# Reviewing a minibinder against CheW

The target is the chemotaxis protein CheW from Deferribacter.

Target sequence: MALKQFVVFSLLNEKYAIDIMKVDEIIRMMEITTIPKAEYFIEGIINLRGKVIPVIDLKKKFGLEPKEYDKYTRIMVVNIRDKKIGFIVDEVDEVMRIDEDDIDSTSTFTSNINDNFIIGVAKTEKGLIVIIDIEKVVSDEETAGLDIY

Starting minibinder: EKISKEKFLEEVEEALDEMDEELYDEIFGGISKEEVLDLLEEALEDYEDEIPEDNYVLNFSHNDKKYKLFIFFKPDKIYFYFANSGPKSEFNQ

Predicted complex (target, then binder):
């Protein structure tokens, strides 16, 4: 039995989760500086204590409908291949321990879409949670040119 | 609002005292509770004397192993979640 810990977050009415060890910070929304000619899902950059971090709208990346920011909206600062990237989410809910054997990676959910970043779906007391490999959500090329010091 | 570092560490100590022993050993095996608290106090050195009551993460290390403490301030209480860089399985490495 291999229990693994995940940070559970919300996009609209759906629950998602990523490996807890990928999450460096959870911060409130702050002013985002837009970037000319950026991909549609890149909201811009933020200055986090002197570090410039690209910020991605995860709902746009997933093709979901927009939602106005509210007091629960957060930026998850995540490590991807030694780079810090902020992901806007509707709420960061909790941490859960999930047995990797309980993650259904063979379901039609994982085979029907452009879903190389979806590890699978876990059924929990909170319902279905979509498990994401956050390193596959954004390629190095998609964030190229955002490493400005 | 805000919480003092001393009060915050007292809350963490209480959470560690209430943690299931098997879970504690899984995460911190070989590290005493006092040592975990010392590492957390060190991680807080960059903060002001008071800490915002908000959701955040404290990162710390011991013997090349990385640890995280997630803090969620909820209306009923403060939730603490400890994690380490522990492998999914050491047998496969």
């Amino acid at each position: 039995m291999a229990l693994k810990q995940f940070v559970v977050f919300s996009l609209l009415n759906e629950k998602y989760a990523i490996d807890i060890m990928k999450v460096d910070e959870i911060i409130r929304m702050m002013e985002i500086t837009t970037i000319p000619k950026a991909e549609y899902f890149i909201e811009g950059i933020i200055n986090l204590r002197g570090k410039v971090i690209p910020v991605i709208d995860l709902k746009k990346k997933f093709g979901l409908e927009p939602k106005e920011y509210d007091k629960y909206t957060r930026i998850m600062v995540v490590n991807i291949r030694d780079k810090k990237i902020g992901f806007i989410v509707d709420e960061v809910d909790e941490v859960m321990r999930i047995d990797e054997d309980d993650i259904d990676s063979t379901s039609t959910f994982t085979s029907n879409i452009n879903d190389n970043f979806i590890i699978g779906v876990a059924k929990t007391e909170k319902g279905l949670i979509v498990i994401i490999d956050i390193e596959k959500v954004v390629s190095d090329e998609e964030t190229a040119g955002l490493d400005i010091y | 609002e805000k919480i003092s570092k001393e009060k915050f560490l007292e809350e963490v100590e209480e959470a560690l005292d209430e943690m299931d022993e098997e879970l504690y050993d899984e995460i911190f095996g070989g590290i005493s509770k006092e040592e975990v608290l010392d590492l957390l106090e060190e991680a807080l050195e960059d903060y002001e004397d008071e800490i915002p009551e908000d959701n955040y993460v404290l990162n710390f290390s011991h013997n090349d192993k990385k640890y995280k403490l997630f803090i969620f301030f909820k209306p009923d209480k403060i939730y603490f979640y400890f994690a380490n860089s522990g492998p999914k399985s050491e047998f496969n490495q």

All structures and outcomes here are computed rather than measured, and real binding may differ.

## The binder's strand 3 and loops

The first step is N55->I, in binder strand 3. The variant's predicted grip on the target is tighter than before. N55 only grazes target I26, R74 and V92, and I55 makes no lasting contact. However, binder Y56 now rests against I26 and R74 and hydrogen-bonds to the latter, while binder D54 loses its R74 salt bridge. Isoleucine favors strands and may help position its neighbor. The mutation is kept.

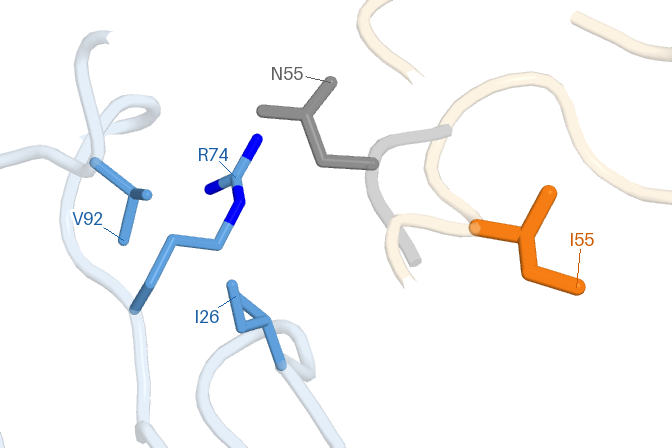
N55->I near target I26, R74 and V92, with the old side chain gray, the new one orange and target residues blue. These views use one predicted model apiece and draw its polar contacts as dashes; some don't hold up in repeat predictions, and the text doesn't count them.

Next come L23->Y in binder helix 2 and D54->W in a loop. According to the structural model, the pair decreases binding. Beforehand, L23 brushes target R97 and D54 forms a salt bridge with target R28; afterward, the binder cannot be placed reliably. Either bulky ring could be responsible, and neither is kept.

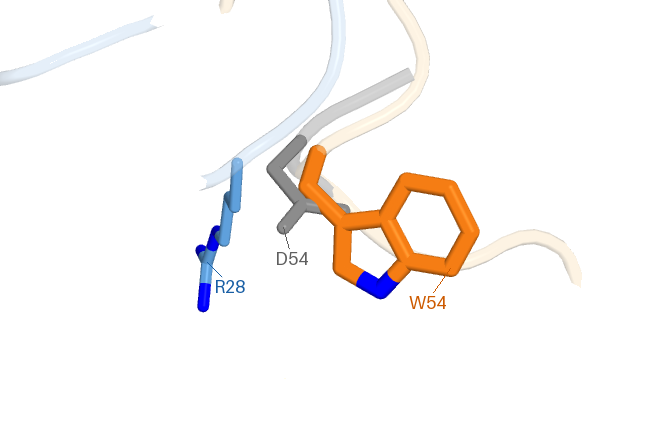
D54->W beside target R28.

The binder loop mutation K88->L is classed as enhancing predicted affinity. Lysine has no settled partner, whereas leucine lies against target L3 and K4. This nonpolar contact may outweigh the one lost between binder V57 and target D24. L88 joins the running best.

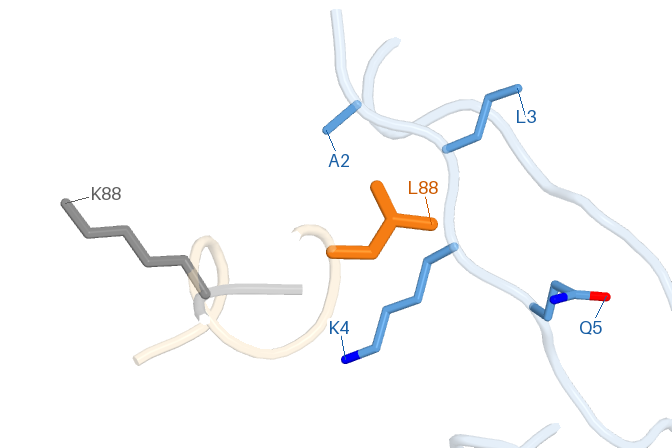
K88->L with target A2, L3, K4 and Q5, the old binder overlaid on the new pose.

Y56->Q in binder strand 3, together with Y81->V and N84->W in strand 5, is expected to weaken the complex greatly. No dependable pose emerges. In the running best, Y56 engages target I26 and R74, Y81 covers target V95, and N84 skims target M21. Losing the tyrosine rings may strip away useful packing, but the effects cannot be separated. All are dropped.

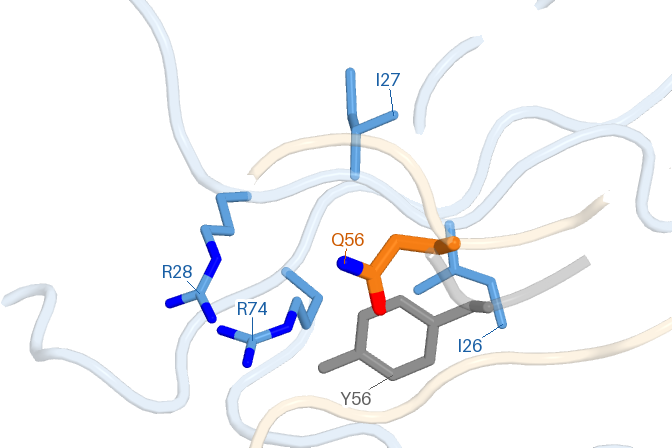
Y56->Q with target I26, I27, R28 and R74.

With D54->G in the binder loop, the variant and the running best are predicted to bind about equally. The salt bridge to target R28 goes, as do binder Y56's contact with target I26, its hydrogen bond to target R74, and binder F72's contact with target V95. In possible compensation, binder E53 gains a backbone hydrogen bond to R28, and binder I55 and V57 reach target I26 and D24, respectively. D54 stays, though it appears dispensable here.

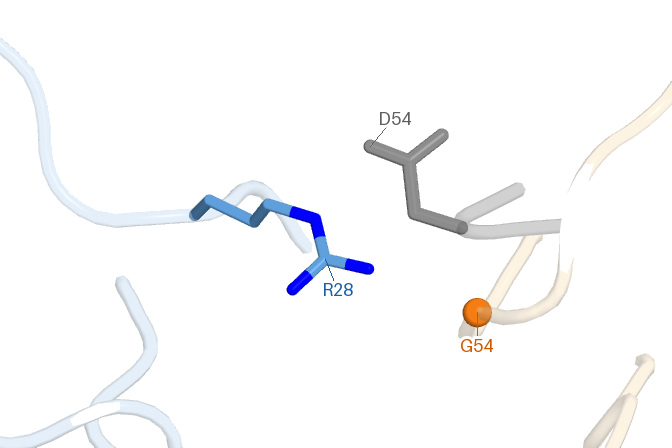
D54->G beside target R28.

E48->D shortens an acidic side chain in a binder loop, and the modelled grip is tighter than before. Neither residue holds the target, so the effect is probably indirect. Binder D54 regains its salt bridge with target R74, and binder I55 and V57 meet target I26 and D24, while binder Y56 gives up its I26 contact and R74 hydrogen bond. D48 is carried forward.

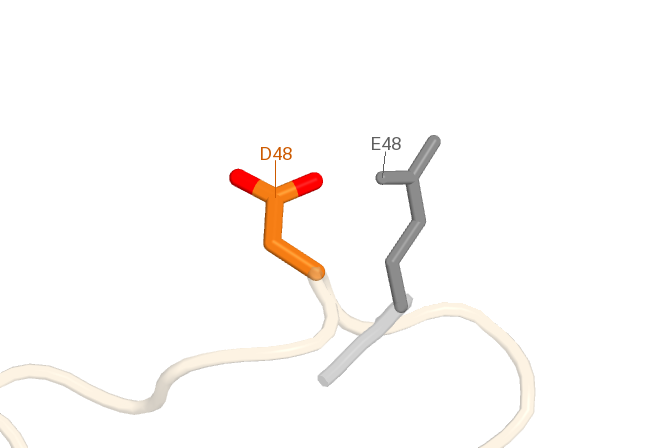
E48->D, with the old binder overlaid on the new pose and no target residue near enough to draw.

## The binder's strands 4 and 5 and their surroundings

According to the model, A83->Y in binder strand 5 sharply decreases binding. Alanine's methyl group sits against target I20, and with tyrosine there is no trustworthy pose. The site seems to suit a small side chain, and A83 stays.

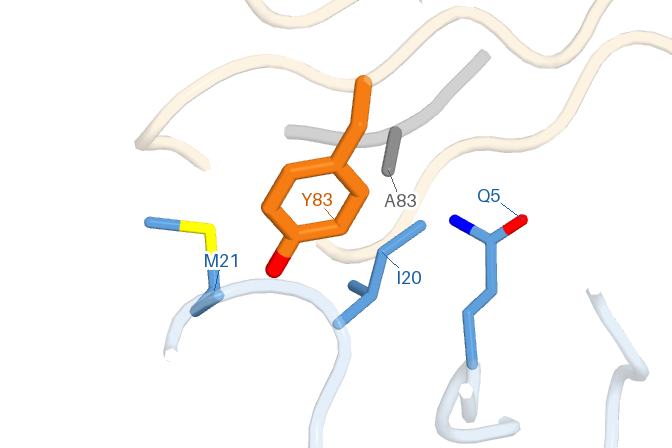
A83->Y with target Q5, I20 and M21.

The mutant combining D54->M in the loop, F72->H in strand 4 and A83->G in strand 5 is classed as strongly reducing predicted affinity. Its placement is uncertain. It removes the charge that pairs with target R28 and R74, puts a more polar ring where F72 meets target V92, D93 and E94, and deletes the methyl against target I20. Any of these could contribute, and none is kept.

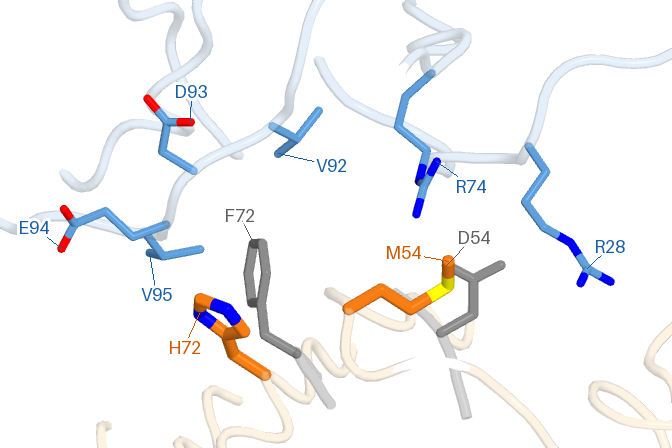
F72->H and D54->M with target R28, R74, V92, D93, E94 and V95.

A43->P in binder helix 3, E53->K in strand 2 and K66->E in strand 4 are together expected to strengthen the complex. Position 43 has no stable target contact, while 53 and 66 only graze target R28 and M21, respectively, before and after. The contacts do not explain the gain. All three enter the running best.

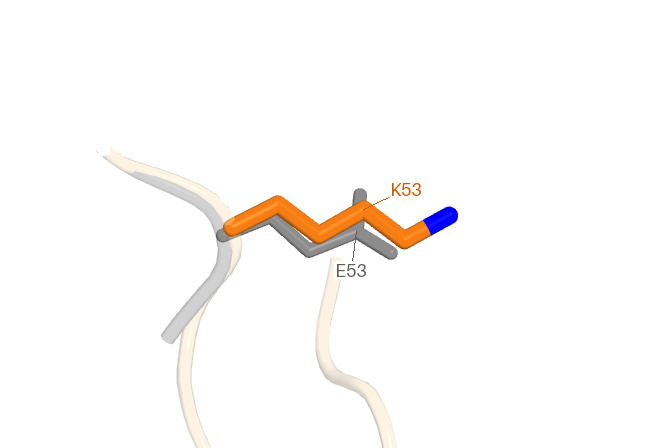
E53->K, with no target residue near enough to draw.

A83->Y is now tried on this running best, and the variant is predicted to bind far more weakly. This time there is a pose: tyrosine touches target Q5 and M21 as well as I20, and binder D54 leans on target R28. Broader contact need not mean a better fit, and the ring may be crowding the surface. Alanine is retained.

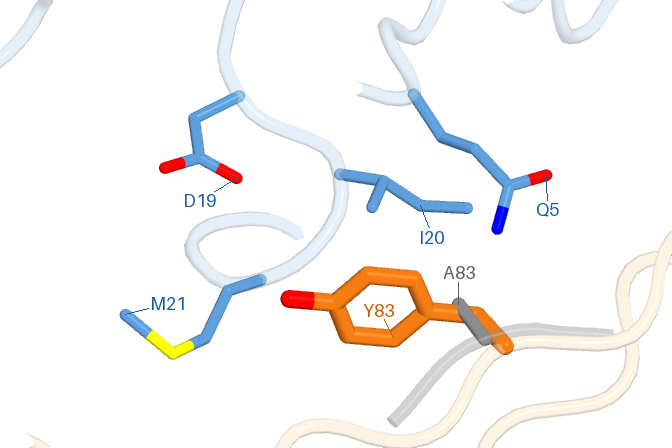
A83->Y with target Q5, D19, I20 and M21.

With F72->M in binder strand 4, the computed grip is looser than before. Methionine still meets target V92, D93 and E94 but misses V95. Binder V57 loses target I26 and binder F70 loses target V23, although binder I55 and K68 pick up target V92 and I20. A flat, rigid ring may seat this hydrophobic patch better than a flexible chain. F72 stays.

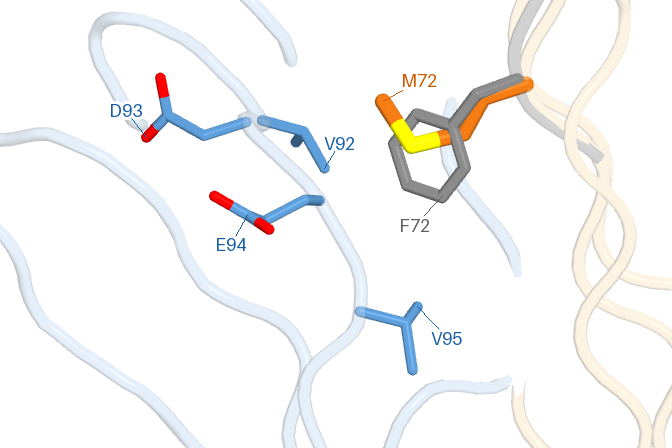
F72->M with target V92, D93, E94 and V95.

The next step combines D20->E in a binder loop, L23->E in helix 2 and A83->Y. According to the model, the set decreases binding. Position 20 has no steady partner, E23 turns leucine's packing against target R97 into a salt bridge, and Y83 contacts target I20 and M21. The loss is milder than with A83->Y alone, perhaps thanks to the new charge pair, but L23->E is not tested separately. The set is dropped.

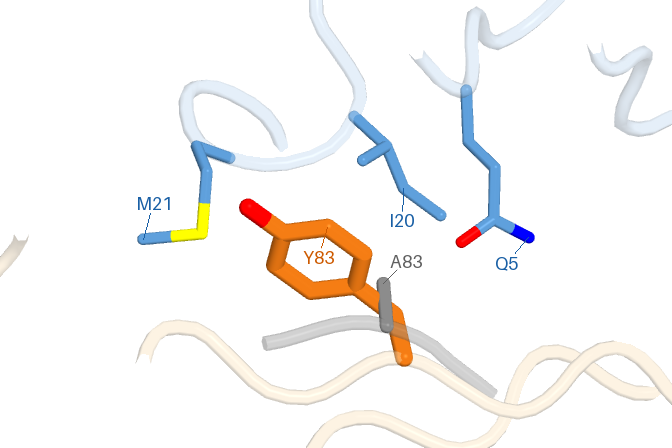
A83->Y with target Q5, I20 and M21.

The binder loop mutation L88->F is classed as roughly neutral for predicted affinity. By now leucine only brushes target K4, and phenylalanine finds no lasting contact, so there seems little to lose. L88 remains.

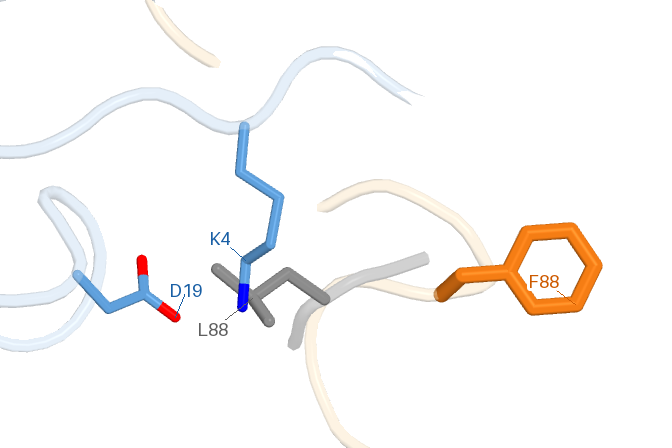
L88->F with target K4 and D19.

F82->L, in binder strand 5, is expected to weaken the complex severely. The backbone hydrogen bond to target Q5 survives and binder D54 gains packing against target R28, so the contacts do not account for the loss. The ring may instead support the binder's own fold. F82 is retained.

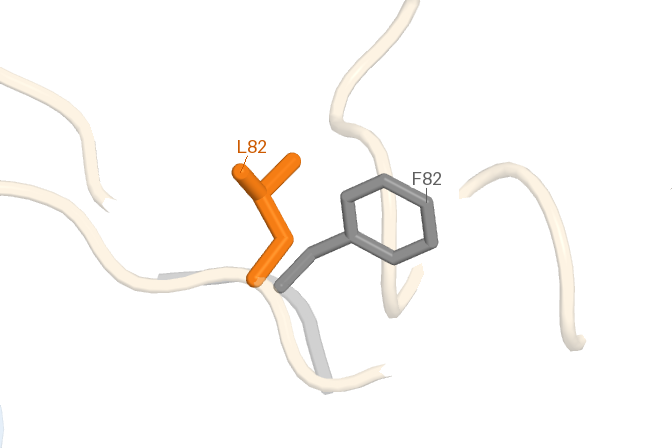
F82->L, with no target residue near enough to draw.

Set against the running best, the F82->H variant is also predicted to bind far more weakly. The bond to target Q5 persists, but the binder shifts. Its N59 loses a hydrogen bond to the target D24 backbone, and its K68 and F72 part from target M21 and D93, while its D54 and I55 settle against target R28 and V92. Neither leucine's hydrophobicity nor histidine's ring suffices, suggesting a need for both properties. F82 stays.

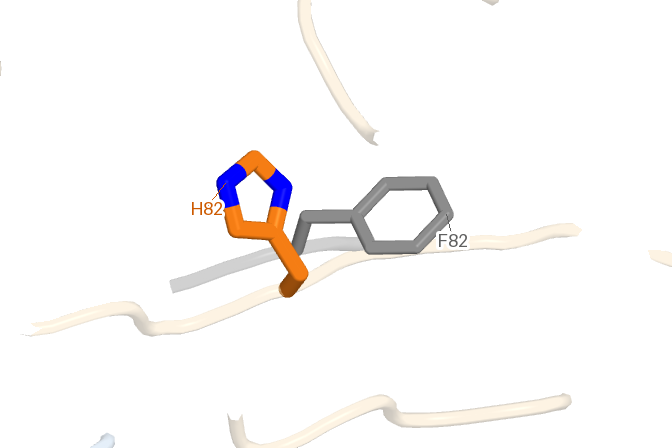
F82->H, with no target residue within drawing range.

With D38->E in binder helix 3, A83->Y in strand 5 and P87->S in a loop, the predicted grip is far looser. Positions 38 and 87 make no steady target contact in either form. Y83 again spreads from target I20 onto M21, and binder D54 rests against target R28. Tyrosine alone produces a similar loss, making it the likely cause. None is kept.

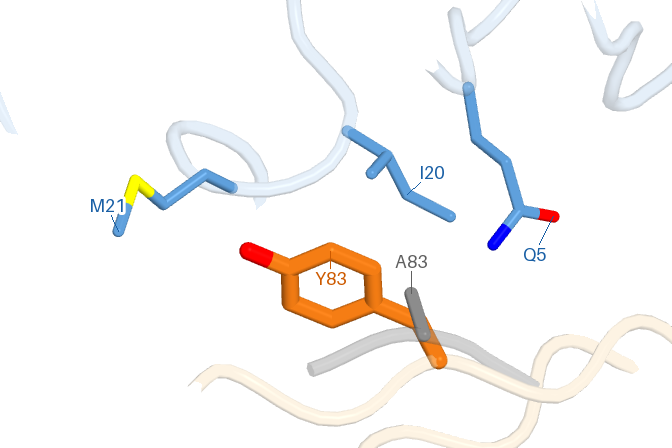
A83->Y with target Q5, I20 and M21.

## The binder's strand 3 and outlying positions

According to the model, V57->I in binder strand 3 decreases binding. Valine lies along target D24, E25 and I26; isoleucine keeps these contacts and adds target V23. The extra carbon may overfill an already snug site, and V57 is retained.

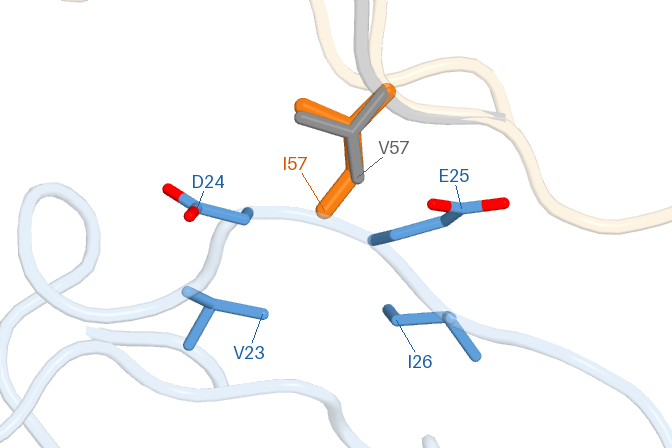
V57->I with target V23, D24, E25 and I26.

The mutant pairing F8->L in binder helix 1 with D64->N in a loop is classed as enhancing predicted affinity. Neither position steadily touches the target before or after, so the contacts offer no explanation. Altered internal packing or reduced negative charge could contribute. Both mutations are kept.

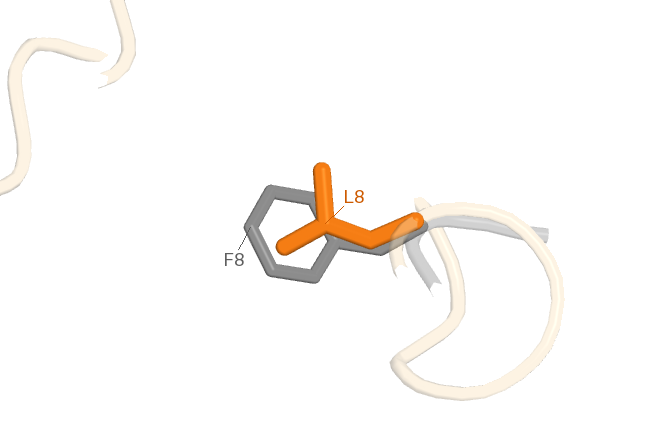
F8->L, with no target residue near enough to draw.

## The whole interface

The overall best design carries F8->L, A43->P, E48->D, E53->K, N55->I, D64->N, K66->E and K88->L. It is predicted to bind far better than the starting design, with a confidently modelled interface.

Its sequence: EKISKEKLLEEVEEALDEMDEELYDEIFGGISKEEVLDLLEEPLEDYDDEIPKDIYVLNFSHNNKEYKLFIFFKPDKIYFYFANSGPLSEFNQ

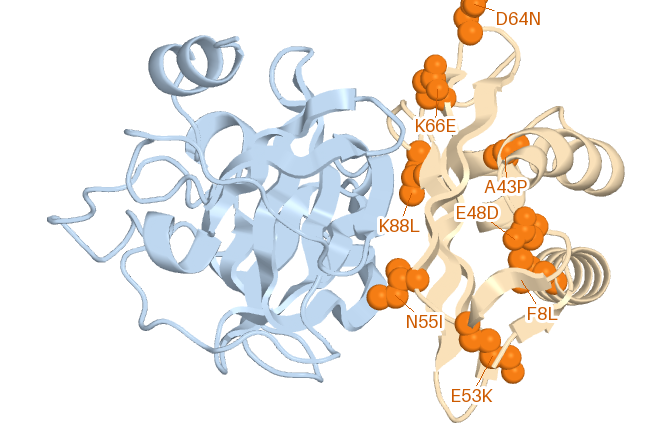
The final complex, with the target pale blue, the binder pale orange and side chains that differ from the start as orange spheres.

The predictions favor binder strands that lay hydrophobic side chains across CheW's nonpolar surface. Binder F70, never varied, covers target V7, I20, V23, I26 and V95. Around it, binder F72 lies on target V92, D93 and E94, where it does better than methionine, while binder Y81 meets target V95 and binder I55 meets target I26. Compact residues suit the apparently close fits: valine at binder position 57 and alanine at 83. Binder position 82 favors phenylalanine, even though its hydrogen bond to target Q5 comes from the backbone.

Polar contacts complete the interface. Binder K68 pairs with target D24, and binder N59, K68 and K74 hydrogen-bond to the target backbone at D24, V23 and D93, respectively, though no mutation tests them. Binder D54 pairs with target R28 and R74, although glycine is tolerated at a step where only the R28 bridge is present.

The predicted gains come from positions with little or no initial target contact. The predictions therefore favor preserving the central contacts and varying their surroundings, while avoiding extra bulk at binder positions 57 and 83 or the loss of phenylalanine at 72 and 82.